# Tuning a minibinder against a Tamlana response regulator

The target was a response regulator from Tamlana, possibly a single domain of that protein.

Target sequence: MHKIAIIDDNLLFRKVTQKLLFKLSIKDSQILLFENGKTALSFISDNIETPKTLPSIILLDLNMPCVNGWEFLELIKKINQDNLYQPIIHIITSSIDDNDKQKAKQTNLVSNYLVKPINLGQLQNVLNFNSNNEKMVS

Starting minibinder: HPLSPGELRRKIRRDIEDDASLLVDLLEWLKELKEEAERSGSEKDWRKYRTVKRQIGERYNFTVRKYGRQAFEYIGRRIREAAAQ

Predicted structure:
């Protein structure tokens, strides 16, 4: 059973994303919610020996207290290198900053960059990336 | 491979329907937050309610701007239908 982590300090966004995931038939037991990067990294580190508990997909905000999205990405690199843990990471954030977009394009860990608000179709597309072989229209 | 005009129209219709359904669900959640704030009387719960209310309004406005009057009319109907249940 694939698990999906939502790492975002925004309560509405976590609720929205949870409801959208339910519409895609993702069960509540598959959803991991984190208010910041620190608690998410602690969970991953604490459970690294039981890979089935770890998220295979991470929906990551950039602007968070207590380990922001960029700091999370740097720290998860070290975990990936040491433990063969390779989640699919999608940035979903309010930032429209061109520097953030360019940095995400240059970061191999990041599969997609989406700007909030997101809808069901956008979320479905990033979760079903392998079944969508055509280039996405921005 | 780009979508045909017919495929694009159907996708846009589905997107509007999905956004409307989500907004209805969010308004139900907002009602729950208000009731909780009324029961607790705490300023923390009232701030949560007001913050979420504002954010839902921003999402509604974004949806109407993106899809225009058709989305506005459809969302209004879905909200009225949900309230009648």
């Amino acid at each position: 059973m694939h698990k999906i982590a939502i790492i975002d300090d925004n309560l509405l966004f976590r609720k929205v994303t949870q409801k959208l995931l339910f519409k895609l038939s993702i069960k509540d037991s598959q959803i991991l919610l984190f208010e910041n990067g620190k608690t998410a990294l602690s969970f991953i580190s604490d459970n690294i020996e039981t890979p089935k508990t770890l998220p295979s997909i991470i929906l990551l905000d950039l602007n968070m207290p207590c380990v922001n999205g960029w700091e999370f990405l740097e720290l998860i690199k070290k975990i990936n290198q040491d433990n063969l843990y390779q989640p699919i990471i999608h940035i979903i954030t309010s930032s429209i900053d061109d520097n953030d977009k360019q940095k995400a394009k240059q970061t191999n860990l990041v599969s997609n960059y989406l700007v909030k608000p997101i809808n069901l179709g956008q979320l479905q597309n990033v979760l079903n990336f392998n079944s969508n072989n055509e280039k996405m229209v921005s | 491979h780009p979508l045909s005009p017919g495929e694009l129209r159907r996708k846009i219709r589905r997107d509007i329907e999905d956004d409307a359904s989500l907004l209805v669900d969010l308004l139900e959640w907002l009602k729950e937050l208000k009731e909780e704030a009324e029961r607790s009387g705490s300023e923390k719960d009232w701030r949560k309610y007001r913050t979420v209310k504002r954010q839902i309004g921003e999402r509604y406005n974004f949806t109407v701007r993106k899809y225009g009057r058709q989305a506005f009319e459809y969302i209004g109907r879905r909200i009225r239908e949900a309230a009648a249940q």

All structures and binding effects here were computed rather than measured, and the predictions may be mistaken.

## D25→E

The starting sequence served as the first template, the design to beat. In its first helix, D25 lay against the target's K19, and the swap D25→E lengthened that acid by one methylene. Affinity was expected to stay about the same, so the template stood.

E25 formed salt bridges with the target's K19 and K23, and the binder's L26 picked up K19, but its W29 lost the target's L11. Charge pairs exposed to water often add little, and the lost hydrophobic contact may have offset any gain.

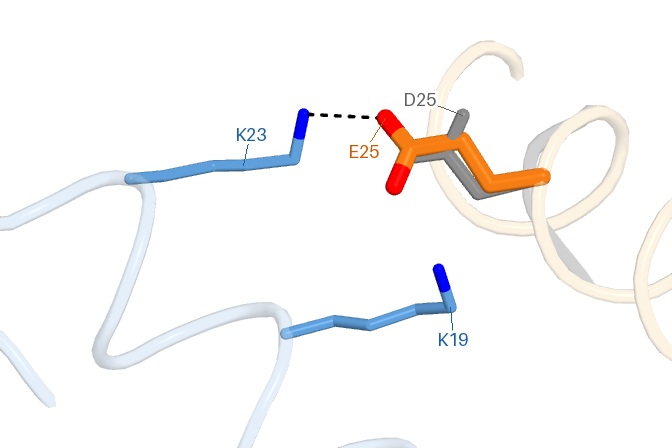
D25→E beside the target's K19 and K23, with the old side chain in gray, the new one in orange and target residues in blue. Throughout, dashed lines are the polar contacts of just the one model drawn; the text goes by what most predictions agree on, which may be fewer bonds.

## L26→Y

The binder's L26, also in the first helix, rested on the target's L12 and V16. Replacing it with tyrosine was expected to reduce affinity sharply, and the swap was dropped.

The design could not be placed reliably on the target, so Y26 had no contacts to interpret. A rigid ring tipped with a hydroxyl was probably too bulky and polar for this aliphatic patch.

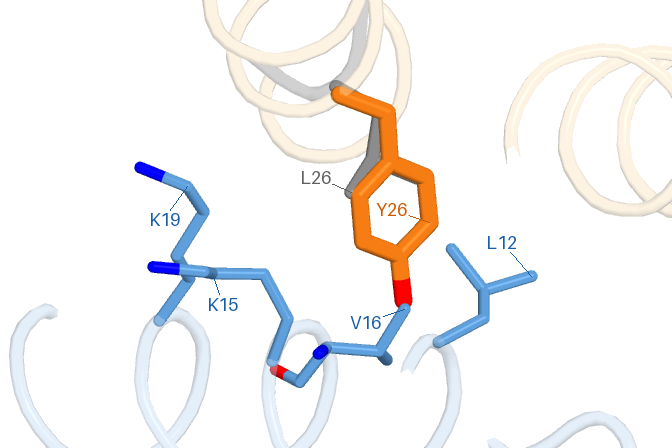
L26→Y laid onto the template's pose, with the target's L12, K15, V16 and K19.

## Q55→V

In the binder's second helix, Q55 leaned on the target's L12. Q55→V brought a large expected reduction in affinity and was not kept.

No trustworthy bound structure emerged. Although valine might seem a natural partner for leucine, it is shorter than glutamine, cannot hydrogen-bond through its side chain and is less comfortable in a helix. Any of these could have mattered.

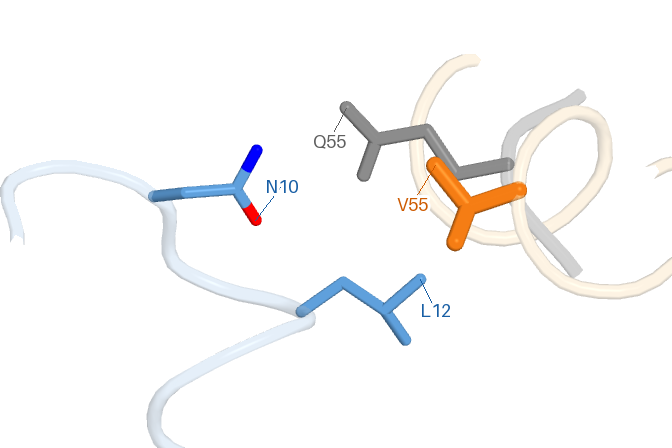
Q55→V laid onto the template's pose, near the target's N10 and L12.

## D15→E

The binder's D15, in the first helix, had no consistent contact with the target. D15→E was expected to enhance affinity, and this design became the template.

E15 only grazed the target's N119, too little to explain the gain. Glutamate favors helices more than aspartate does, so the benefit may have arisen within the binder.

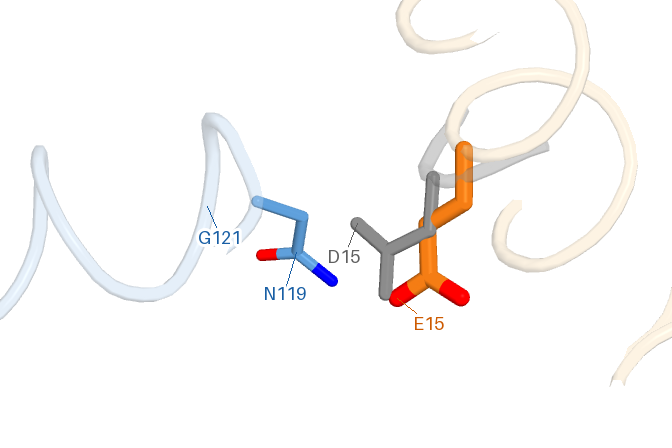
D15→E near the target's N119 and G121.

## V52→Y

V52, in the binder's second helix, just brushed the target's L11 and L12. With tyrosine in its place, affinity was expected to fall steeply, and the template kept its valine.

Y52 did settle against the target's L12, but the binder's K48 lost its contact with the target's L11. The large ring may have secured its own contact at the expense of the fit around it.

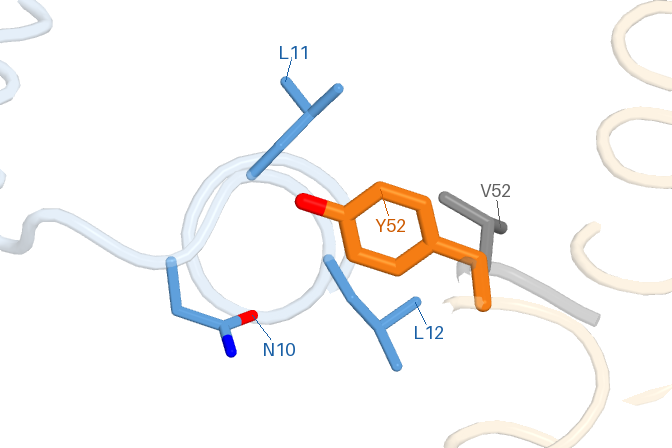
V52→Y with the target's N10, L11 and L12.

## I56→P

One turn along, the binder's I56 made glancing contact with the target's L12. The swap to proline was expected to reduce affinity greatly and was discarded.

The modelling gave no dependable binding arrangement. Proline lacks the backbone NH needed for helical hydrogen bonding, so it probably distorted the second helix where it faced the target.

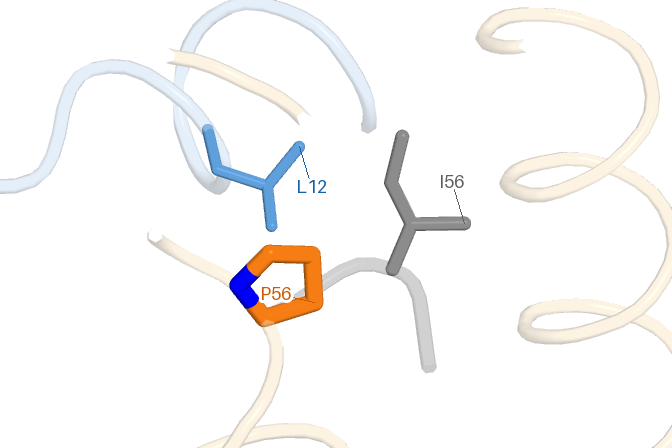
I56→P beside the target's L12.

## D25→E + W29→Y

This design paired two swaps in the binder's first helix. D25 lay against the target's K19, while W29 spanned the target's L11, L12 and K15. A large loss of affinity was expected, and neither swap was carried forward.

The binder's position on the target became uncertain. Because D25→E alone had been about neutral in the starting design, suspicion fell on W29→Y, though it was not tested separately. Tyrosine offers less surface than tryptophan for covering leucines and a lysine stem.

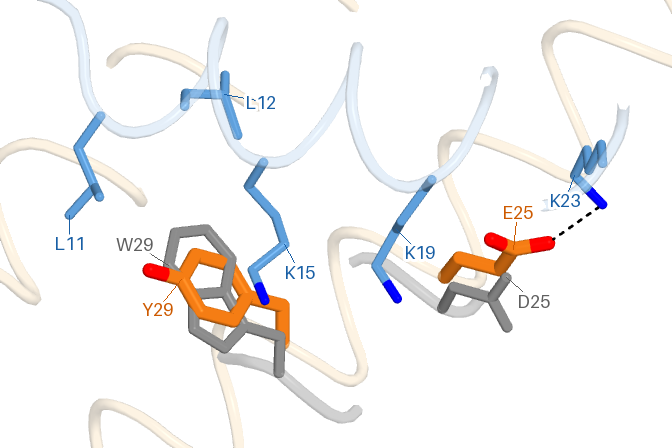
D25→E + W29→Y with the target's L11, L12, K15, K19 and K23.

## L26→G + Y67→K

The binder's L26 sat on the target's L12 and V16, and its Y67, in the second helix, skimmed the target's N119. Changing them to glycine and lysine was expected to reduce affinity severely, leaving the template unchanged.

There was no reliable complex to inspect. Glycine would strip away the leucine's hydrophobic contact and loosen the helix, a plausible cause, but a contribution from Y67→K could not be excluded.

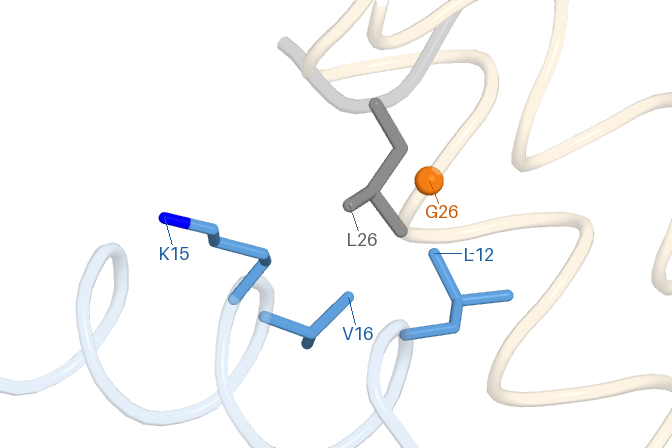
L26→G with the target's L12, K15 and V16.

## E15→N + L22→Y

In the template, E15 lightly met the target's N119, and the binder's L22 lay across the target's V16 and K19. For E15→N + L22→Y, the expectation was a major reduction in affinity, so both were set aside.

No convincing docked structure was obtained. Tyrosine may have crowded the space that leucine filled, while asparagine would give up glutamate's charge and helix preference. The design could not distinguish these effects.

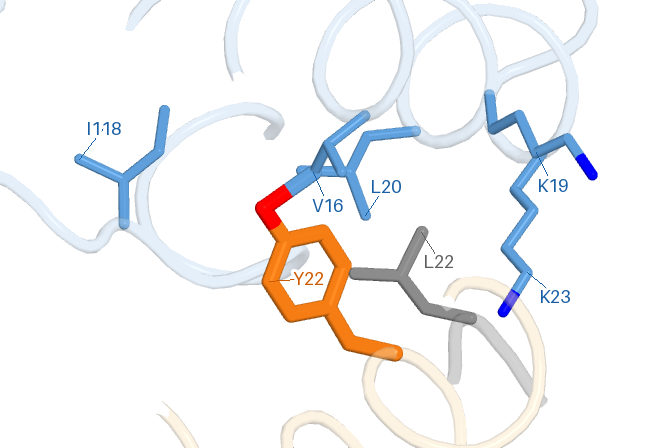
L22→Y with the target's V16, K19, L20, K23 and I118.

## D18→M

D18, in the binder's first helix, rested against the target's L120. Methionine here was expected to reduce affinity, and the aspartate stayed.

M18 kept the L120 contact and also reached the target's K23, but the hydrogen bond from the binder's S21 to that lysine disappeared. The swap apparently traded a polar interaction for a less useful nonpolar one, and it removed a negative charge near a basic patch.

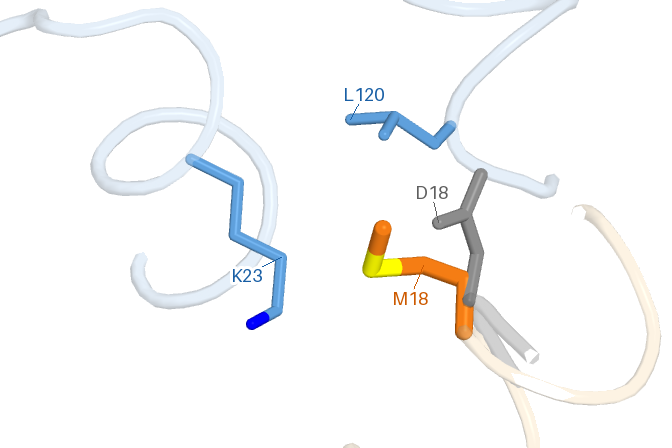
D18→M with the target's K23 and L120.

## S21→Y + L26→K

The binder's S21 hydrogen-bonded to the target's K23, and its L26 covered the target's L12 and V16. Together, S21→Y + L26→K were expected to reduce affinity by a wide margin, and the pair was dropped.

The binding geometry was left unresolved. Lysine would put a positive charge on a hydrophobic patch flanked by the target's own lysines, and tyrosine could hardly reproduce serine's short hydrogen-bonding reach. Either might have been responsible.

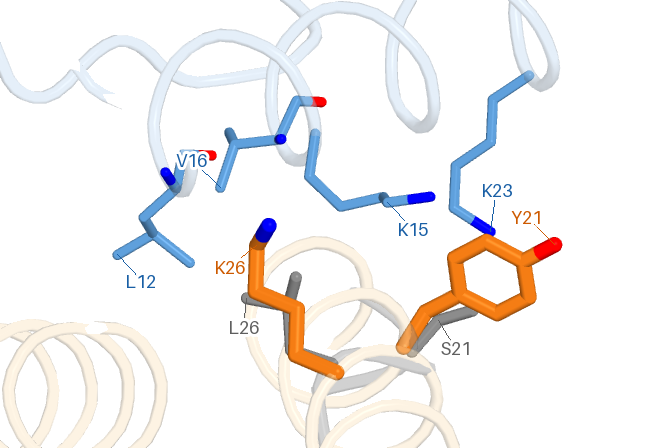
S21→Y + L26→K laid onto the template's pose, with the target's L12, K15, V16 and K23.

## F62→I

F62, in the binder's second helix, lay against P117 in a target loop. An expected reduction in affinity followed the swap to isoleucine, which was not retained.

I62 still contacted P117. Elsewhere, the binder's Q55 gained a hydrogen bond to the backbone of the target's L12, and its I56 closed onto that leucine. These additions did not explain the loss. Proline stacks well against aromatic faces, so the missing ring may have counted for more.

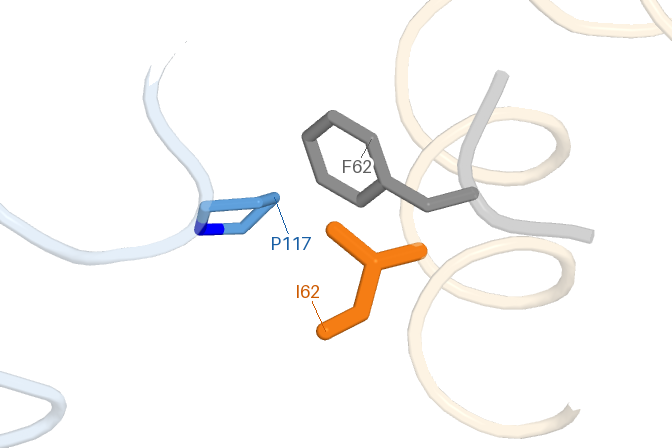
F62→I beside the target's P117.

## Q55→E + F62→Y

Both swaps fell in the binder's second helix, where Q55 touched the target's L12 and F62 met the target's P117. The combination was expected to enhance affinity and became the new template.

E55 hydrogen-bonded to the target's N10, Y62 preserved the contact with P117, and the binder's I56 now sat firmly on the target's L12. Glutamate retained the length and polarity that valine had lacked, and tyrosine the ring that isoleucine had lacked. That fitted the earlier results, although neither swap could be credited alone.

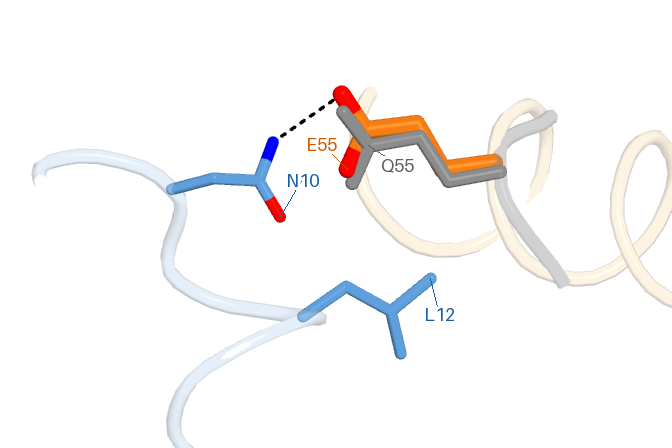
Q55→E with the target's N10 and L12.

## D25→E in the updated template

By now the binder's D25 both lay against the target's K19 and formed a salt bridge with its K23. Extending it to glutamate was expected to leave affinity essentially unchanged, and the template kept D25.

E25 paired with both lysines, while the binder's D18 lost the target's L120. As before, added charge pairing came with a lost contact elsewhere, and the two may have cancelled.

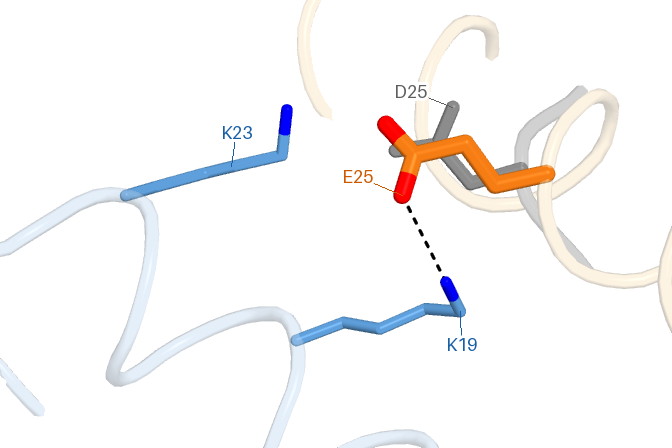
D25→E with the target's K19 and K23.

## K48→E + V52→A

In the template's second helix, K48 and V52 both pressed against the target's L11. This pair of swaps was expected to reduce affinity substantially and was rejected.

E48 still reached L11, whereas A52 had no lasting contact with the target. Alanine was probably too small to cover the leucine, but the charge reversal at binder position 48 could also have contributed.

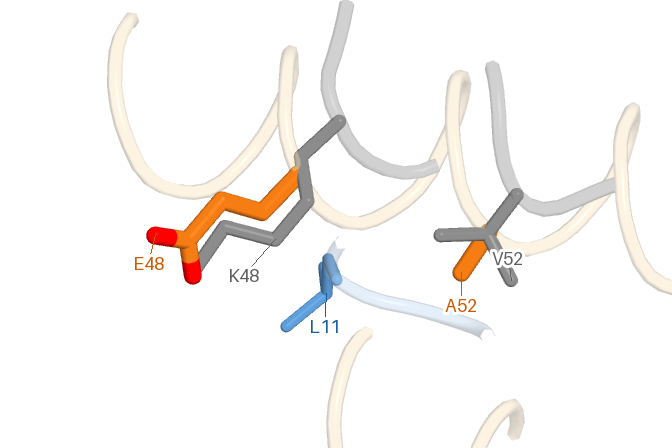
K48→E + V52→A around the target's L11.

## D19→E

The binder's D19, in the first helix, made only marginal contact with the target's N119. With D19→E, affinity was expected to be enhanced, and the swap was kept.

E19 had no persistent target contact, so the contacts offered no explanation. As with the binder's D15→E, greater helix stability was a possible reason.

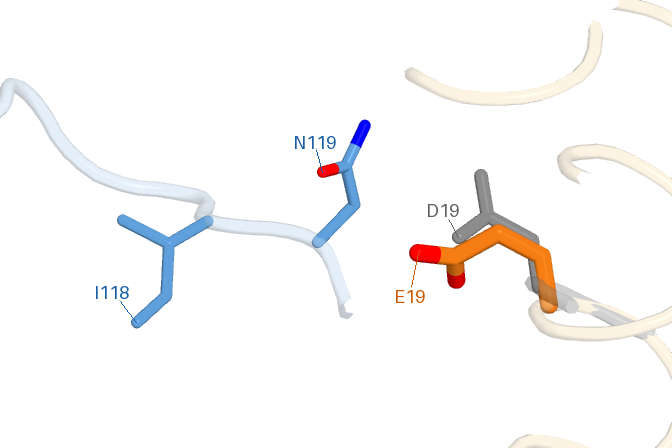
D19→E near the target's I118 and N119.

## The final design

The best design carried D15→E + D19→E + Q55→E + F62→Y. It was expected to enhance affinity greatly over the starting minibinder, and its interface was predicted with confidence.

Final minibinder: HPLSPGELRRKIRREIEDEASLLVDLLEWLKELKEEAERSGSEKDWRKYRTVKREIGERYNYTVRKYGRQAFEYIGRRIREAAAQ

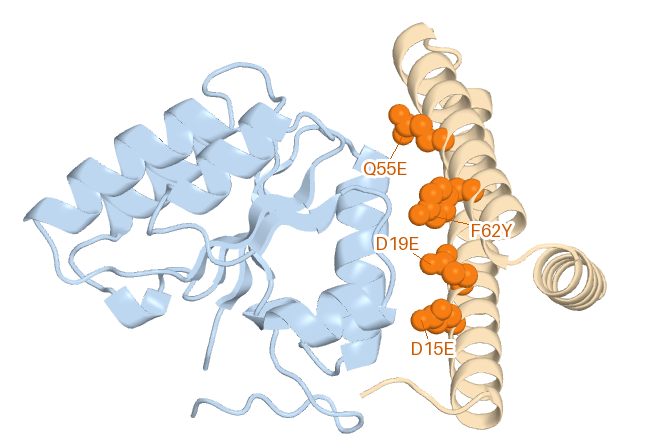
The final complex, with the target in pale blue, the binder in pale orange and side chains that differ from the start as orange spheres.

## What this target wants

The predictions favored close hydrophobic coverage of the target's L11, L12 and V16. The binder supplied it with L26, W29, I56 and the stem of K48, while its L22 lay along the target's K19. Leucine at binder positions 22 and 26, tryptophan at 29 and valine at 52 are worth preserving. Every design that altered one was predicted to bind much more weakly, though only positions 26 and 52 were changed alone.

Around that patch, the predictions favored polar partners. The binder's D25, where glutamate served equally well, faced the target's K19, and its S21 hydrogen-bonded to the target's K23. Aspartate was preferred to methionine at binder position 18, beside the target's L120. The target's loops were best met by a long polar side chain at binder position 55 for N10 and an aromatic ring at 62 for P117. The binder's R59, never varied, hydrogen-bonded to the backbone of the target's I118.

At the edge, glutamate was favored over aspartate at binder positions 15 and 19, perhaps for the helix's sake. The predictions argued against proline or glycine in the contacting helices, tyrosine in place of the snug aliphatic residues, and positive charge over the hydrophobic patch. Added contacts alone were a poor guide to expected affinity.